The target was a nuclear transport factor 2 family protein. The site lay mainly across the face of its β-sheet and extended into the neighboring loops, and the binder was a 91-residue minibinder that approached it with two helices.

Target sequence: MDRASQAVRPAADLVRSYYQRVDAGDVDGVLDLFDPEAVYRRPGYEPMRGRDALNAFYRSERVIEHGTHTVVTVTEQLPRVAVSGEFTGTLRSGKQVSLEFADFFTVGTDGRFSHRETYFYSPLV

Starting binder sequence: SAEDLISEEALENLLRMGKRFREQLSSGSSGNESDILKFQRQMAKMILRQISAESKDGGGNDRKAYRKILKKILPEMSDEDADEVLDEHFQ

Here is the predicted structure of the unmutated complex.
Amino acid sequence: MDRASQAVRPAADLVRSYYQRVDAGDVDGVLDLFDPEAVYRRPGYEPMRGRDALNAFYRSERVIEHGTHTVVTVTEQLPRVAVSGEFTGTLRSGKQVSLEFADFFTVGTDGRFSHRETYFYSPLV
Amino acid sequence: SAEDLISEEALENLLRMGKRFREQLSSGSSGNESDILKFQRQMAKMILRQISAESKDGGGNDRKAYRKILKKILPEMSDEDADEVLDEHFQ
Repeated sequence: MDRASQAVRPAADLVRSYYQRVDAGDVDGVLDLFDPEAVYRRPGYEPMRGRDALNAFYRSERVIEHGTHTVVTVTEQLPRVAVSGEFTGTLRSGKQVSLEFADFFTVGTDGRFSHRETYFYSPLV
Repeated sequence: SAEDLISEEALENLLRMGKRFREQLSSGSSGNESDILKFQRQMAKMILRQISAESKDGGGNDRKAYRKILKKILPEMSDEDADEVLDEHFQ
């Protein structure tokens, strides 16, 4: 069985790539998955609009030093993809964290994320 | 009241999460029903943990209040699934 038979799952591939790249610290690779006009929302931040805002967030404002996302459930109702998962990692302060999260992505017509909205267990993290 | 267990800001964020889930359910092509229910259950667990984190001393054990908030955020969740998640949370 070759890999061509699996080419019809672009949203799952996109989500898998996102977490792989963000866990690897590949900021440029993460930004490549987003539409240049994408919007990212999460608690504690103003909505981040466009590549410059996302670049600033992933490169400088994100409080996570290292971590691993483990995807638990992916449900696709295109153009929307919802992900639940677990995150373990170390904050830039040195604090160890373990939390659960929900991510809501919208995939644009160009095959990139046009919107991401993240919710996680807080504020005890 | 039940909503006193959680700050207005936290409740607003959780209500937004529930709205995003409903928007996904209404967006067209159906997903795997088992995965949808599993995702909903994970959101429910997250909601209950947020209520516990926001609650001051002792108030985090009011199952009836927790259930009320949970069903406000996820009104489409079945009573059976909600009770199951609440049972797991409170043991």

All structures and binding outcomes here were computed, not measured. Each mutant was made from the parent sequence, meaning the best binder up to that point, and compared with it.

The first mutant carried Q50->E in binder helix 2, where the glutamine hydrogen-bonded to the backbone of target S122. Its predicted binding paralleled that of the parent sequence, which was kept. The glutamate only grazed target Y121 and S122, suggesting that the lost hydrogen bond had contributed little.

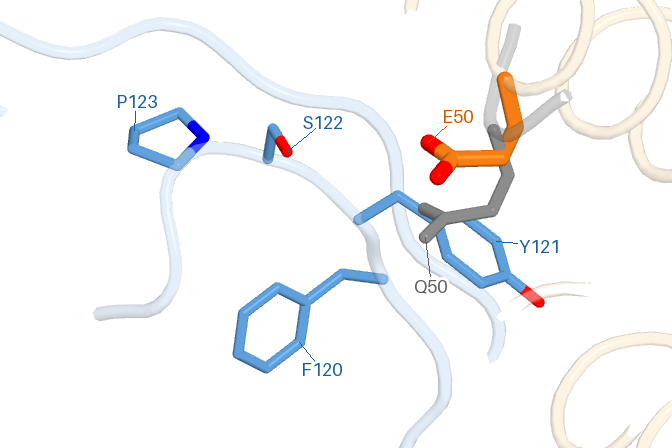
Q50->E beside target Y121 and S122, with the old side chain in gray, the new one in orange and target residues in blue. Only one of the repeated predictions is pictured each time, with dashes for its possible hydrogen bonds; only those that persist from model to model count as bonds in the text.

F39->K replaced a helix 2 phenylalanine that lay against target T75, A82, V83, S84, A102 and F104. This mutant was predicted to bind far less avidly than the parent sequence and was dropped. It could not be placed on the target with confidence. The patch was largely nonpolar, and a lysine there would probably have buried a charge without a partner while giving up the ring's broad surface.

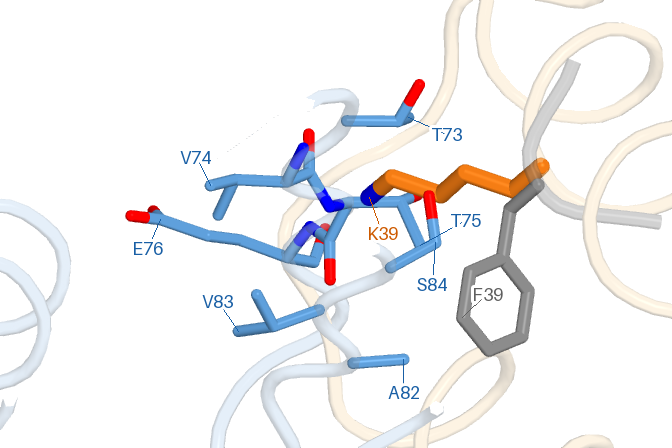
F39->K, laid onto the earlier design's pose, near target T75, A82, V83 and S84.

E23->L in helix 1 was paired with G31->L in the loop between the helices. The glutamate had skimmed target R80, and the glycine had skimmed target E76 and Q77. After these changes, the binder was expected to bind much more loosely, and neither was kept. No reliable pose emerged to explain why. The loop may have needed glycine's flexibility, or R80 may have favored an acidic neighbor.

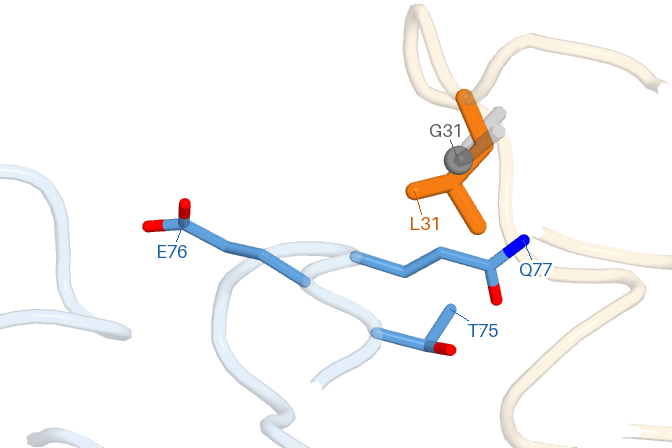
G31->L near target T75, E76 and Q77.

Another mutant combined E23->D with Q42->H. Binder E23 was only just in reach of target R80, while Q42, in helix 2, rested on target S84. For this binder, the pair helped predicted binding, and the mutant became the parent sequence. D23 settled against R80, keeping the negative charge on a shorter side chain. H42 spread over target S84, G85 and E100 and hydrogen-bonded to the backbone of F101. A flat ring with polar nitrogens plausibly suited this more polar stretch of sheet, though the gain could not be assigned to either change alone.

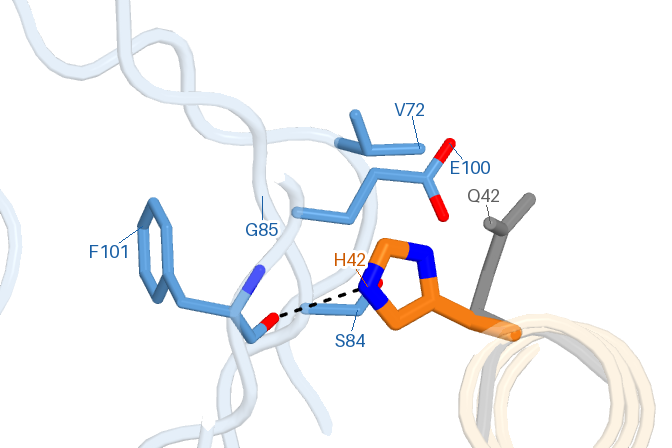
Q42->H among target S84, G85, E100 and F101.

D23->N removed the charge from the aspartate lying against target R80, and S29->T enlarged a loop serine at the fringe of target Q77. In the prediction, this mutant underperformed the parent sequence by a wide margin and was set aside. N23 drew back from R80, T29 stayed marginal, and binder Q24 lost a backbone hydrogen bond to Q77 while gaining one to R80. Weaker attraction to the arginine was a possible cause, as was a branched residue straining the loop.

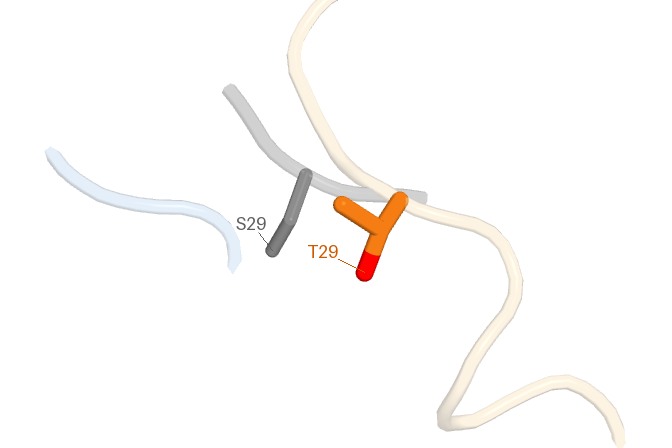
S29->T, with no target residue close enough to be drawn.

M17->Y altered a helix 1 methionine touching target F104 and Y119, alongside S30->A at a loop position that brushed target Q77. The mutant was predicted to bind much less avidly, so the parent sequence stood. Y17 added target A102 to its contacts, and A30 made no lasting contact. However, binder R16 came off Y119 and binder F21 came off F104. The larger ring may have displaced its neighbors, although the loop change could also have contributed.

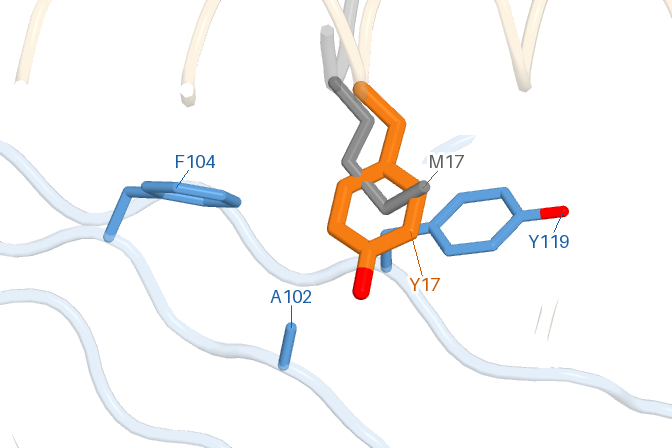
M17->Y beside target A102, F104 and Y119.

Q24->F changed a helix 1 glutamine that hydrogen-bonded to target T75 and Q77 and leaned on Q77 and R80. After this change, the binder was predicted to bind tighter, and it became the parent sequence. The phenyl ring lay across target T75, E76, Q77, R80, V81, A82 and F104, while binder L25 and G31 gained backbone hydrogen bonds to Q77. Burying the nonpolar parts of these residues was probably worth more than the glutamine's hydrogen bonds, which had to compete with water.

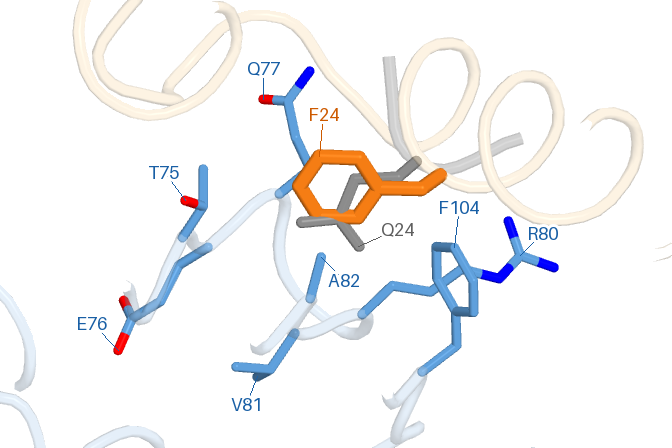
Q24->F against target T75, Q77, R80, A82 and F104.

F21->M replaced the helix 1 ring that rested on target F104. The change hindered predicted binding and was not kept. Methionine scarcely reached F104, and binder S30 and H42 lost their hydrogen bonds to target Q77 and G85, respectively. A flexible chain seemed a poor substitute for a rigid ring meeting another aromatic residue.

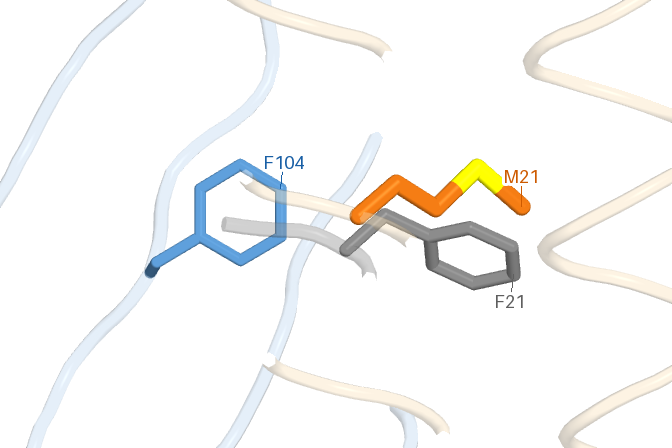
F21->M next to target F104.

M17->Y was then combined with F24->H. In the parent sequence, M17 touched target Y119, and F24 covered the patch from target T75 to A82 along with F104. The mutant's modelled binding fell far short of the parent's, and it was discarded. H24 kept most of the patch and hydrogen-bonded to the T75 backbone, but lost F104. Y17 reached target A102 and F104, while binder R16 and R20 left Y119. Either a smaller, more polar ring at 24 or crowding at 17 could have been responsible.

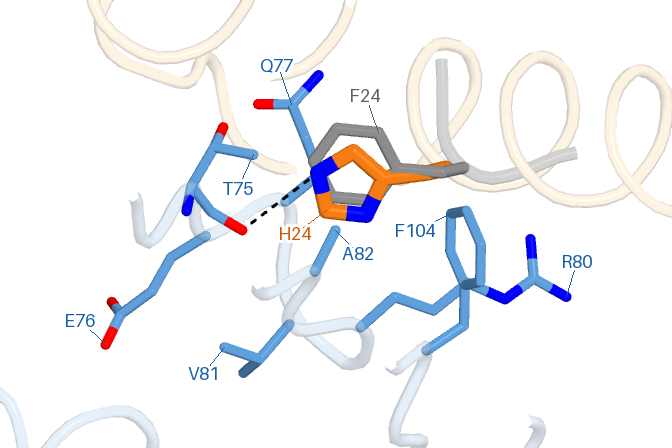
F24->H near target T75, Q77, R80, A82 and F104.

R20->P was made together with H42->R. Binder R20, in helix 1, formed a salt bridge with target E117 and lay on F104 and Y119, while H42 hydrogen-bonded to the backbone of target G85 and F101. This mutant was expected to bind far less avidly than the parent sequence, which remained in place. P20 lost the salt bridge and Y119, and proline may also have distorted the helix. R42 paired with target E100 and hydrogen-bonded to S84, but gave up the histidine's bonds to the backbone.

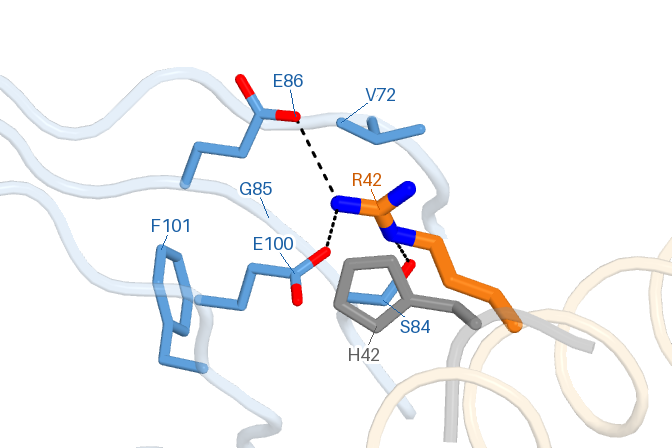
H42->R among target V72, S84, G85, E100 and F101.

F39->I and M46->W both fell in helix 2. F39 covered target A82, V83, S84, A102 and F104, and M46 lay along target E100, F101, A102, Y119 and F120. After these changes, predicted binding was looser, and both were dropped. I39 picked up target T73 but lost S84, A102 and F104, while W46 moved away from E100, F101 and A102 toward Y121. Being hydrophobic was apparently not enough: isoleucine may have been too short, or tryptophan too bulky.

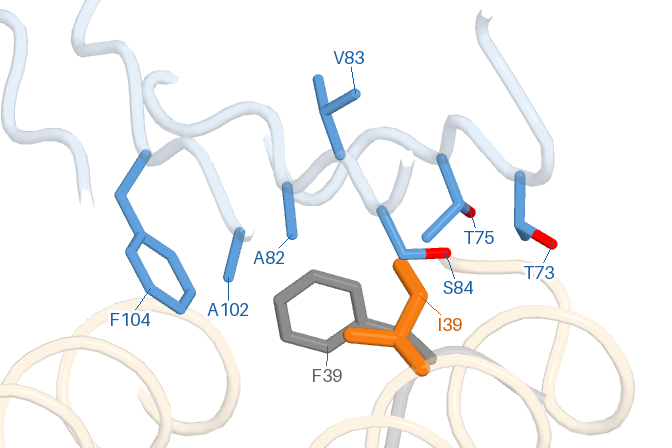
F39->I near target T73, A82, V83, A102 and F104.

The next mutant joined M17->Y, at the methionine touching target Y119, with F24->G, at the ring spanning target T75 to A82 and F104. The pair severely hindered predicted binding and was not carried forward. No trustworthy pose was found. Glycine would have uncovered the patch and could have loosened helix 1, though the tyrosine's share of the loss was unknown.

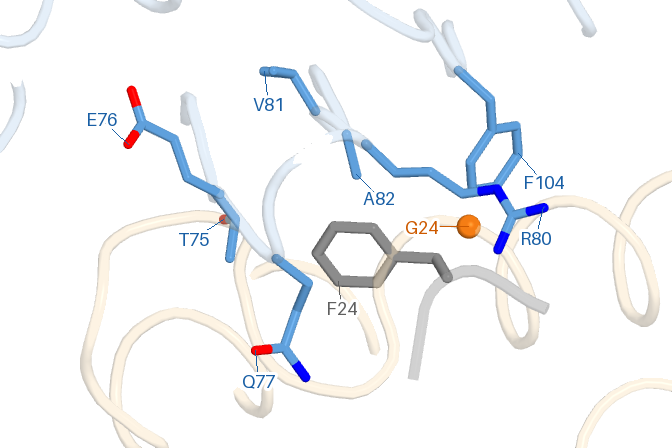
F24->G, laid onto the earlier design's pose, near target T75, Q77, R80, A82 and F104.

S27->W replaced a helix 1 serine that touched target Q77 and hydrogen-bonded to R80, and H42->I replaced the histidine bonded to the target backbone at G85 and F101. Computed binding greatly underperformed that of the parent sequence, which was retained. W27 lay on target P79 and R80 without the hydrogen bond or the Q77 contact. I42 touched target V72, S84 and E100, but its side chain could form no hydrogen bonds. Both positions had traded polar contacts for plain packing, which probably suited these parts of the site poorly.

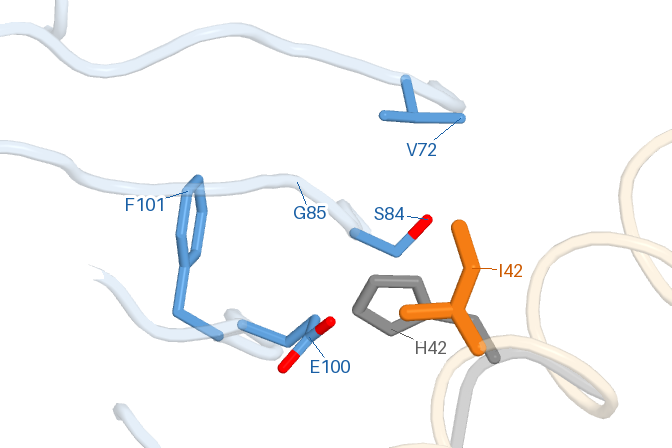
H42->I among target V72, S84, G85, E100 and F101.

M17->L and R20->I changed neighbors on helix 1, both of which touched target Y119, with R20 also bridging to target E117. The mutant was predicted to bind much less avidly and was set aside. L17 reached target F104 as well as Y119, but I20 lost Y119 and lay against E117 with no charge to offer. As with proline at this position, the missing salt bridge was a plausible cause, although the leucine's effect was not separated out.

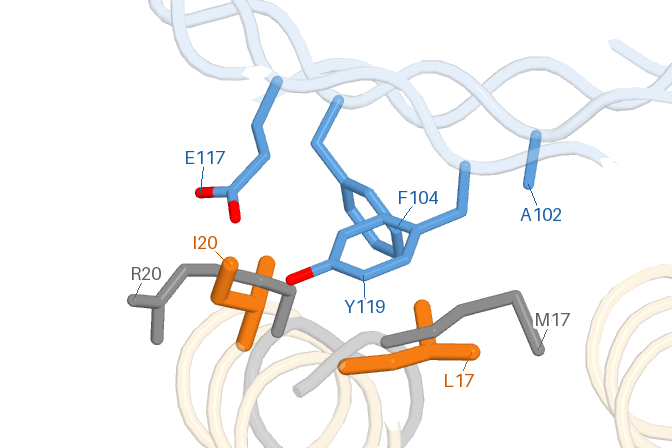
R20->I and M17->L near target F104, E117 and Y119.

N13->R lengthened a helix 1 residue that touched target P43, and S30->N changed a loop serine with a backbone hydrogen bond to target Q77. After these changes, the binder was expected to bind tighter, and the mutant became the parent sequence. R13 kept P43, reached target Y119 and hydrogen-bonded to the backbone of F120. N30 barely met Q77, but binder S29 took up a backbone bond to it, and binder M46 and Q50 gained contacts with target Y121 and S122. Arginine's reach offered the more direct explanation, though it was not tested alone.

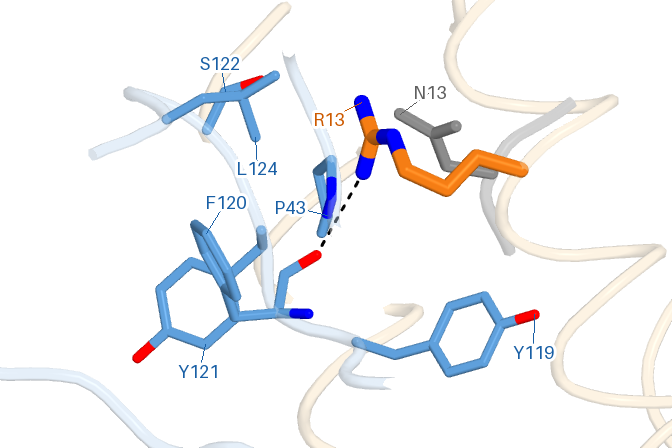
N13->R beside target P43, Y119 and F120.

L25->K, at a helix 1 leucine that grazed target Q77, was combined with D35->Q, at a helix 2 aspartate resting on target T75. The pair hindered predicted binding and was not adopted. K25 and Q35 gained backbone hydrogen bonds to Q77 and T75, respectively, but binder F21 lost target F104, F24 lost E76, and S27 no longer lay against Q77. The new bonds apparently did not make up for the lost packing.

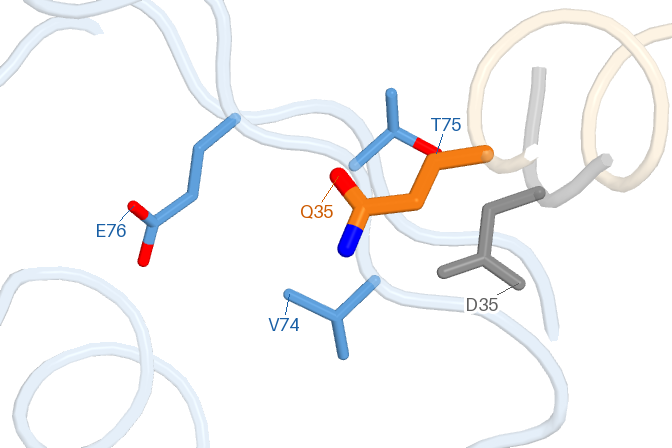
D35->Q near target V74, T75 and E76.

The best design carried N13->R, E23->D, Q24->F, S30->N and Q42->H. It was predicted to bind far better than the starting binder, with a confidently modelled interface.

Final binder sequence: SAEDLISEEALERLLRMGKRFRDFLSSGSNGNESDILKFQRHMAKMILRQISAESKDGGGNDRKAYRKILKKILPEMSDEDADEVLDEHFQ

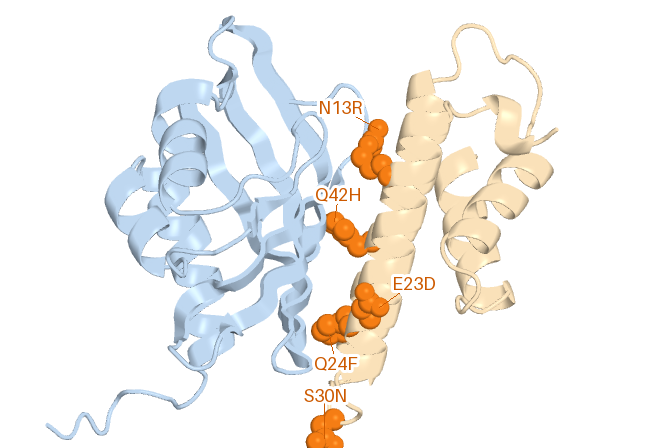
The final complex, with the target in pale blue, the binder in pale orange and the side chains that differ from the start as orange spheres.

Overall, the predictions favored an aromatic center, with phenylalanines at binder positions 21, 24 and 39 covering target F104 and the surface around A82. These positions had the clearest evidence, since each was changed on its own. Beside them, the preferred designs kept flexible methionines at 17 and 46 against target Y119.

Around that center, and on the weaker evidence of paired changes, the predictions favored polar side chains matched to particular target groups: arginine at 13 for the F120 backbone, arginine at 20 for E117, aspartate at 23 and serine at 27 near R80, and histidine at 42 for the G85 and F101 backbone. Binder position 50 accepted either glutamine or glutamate. The predictions argued against putting a charge at 39 or shrinking the central rings, and more tentatively against bulky rings at 17, 27 or 46, replacing loop G31, or trading the polar residues at 20 and 42 for hydrophobic ones.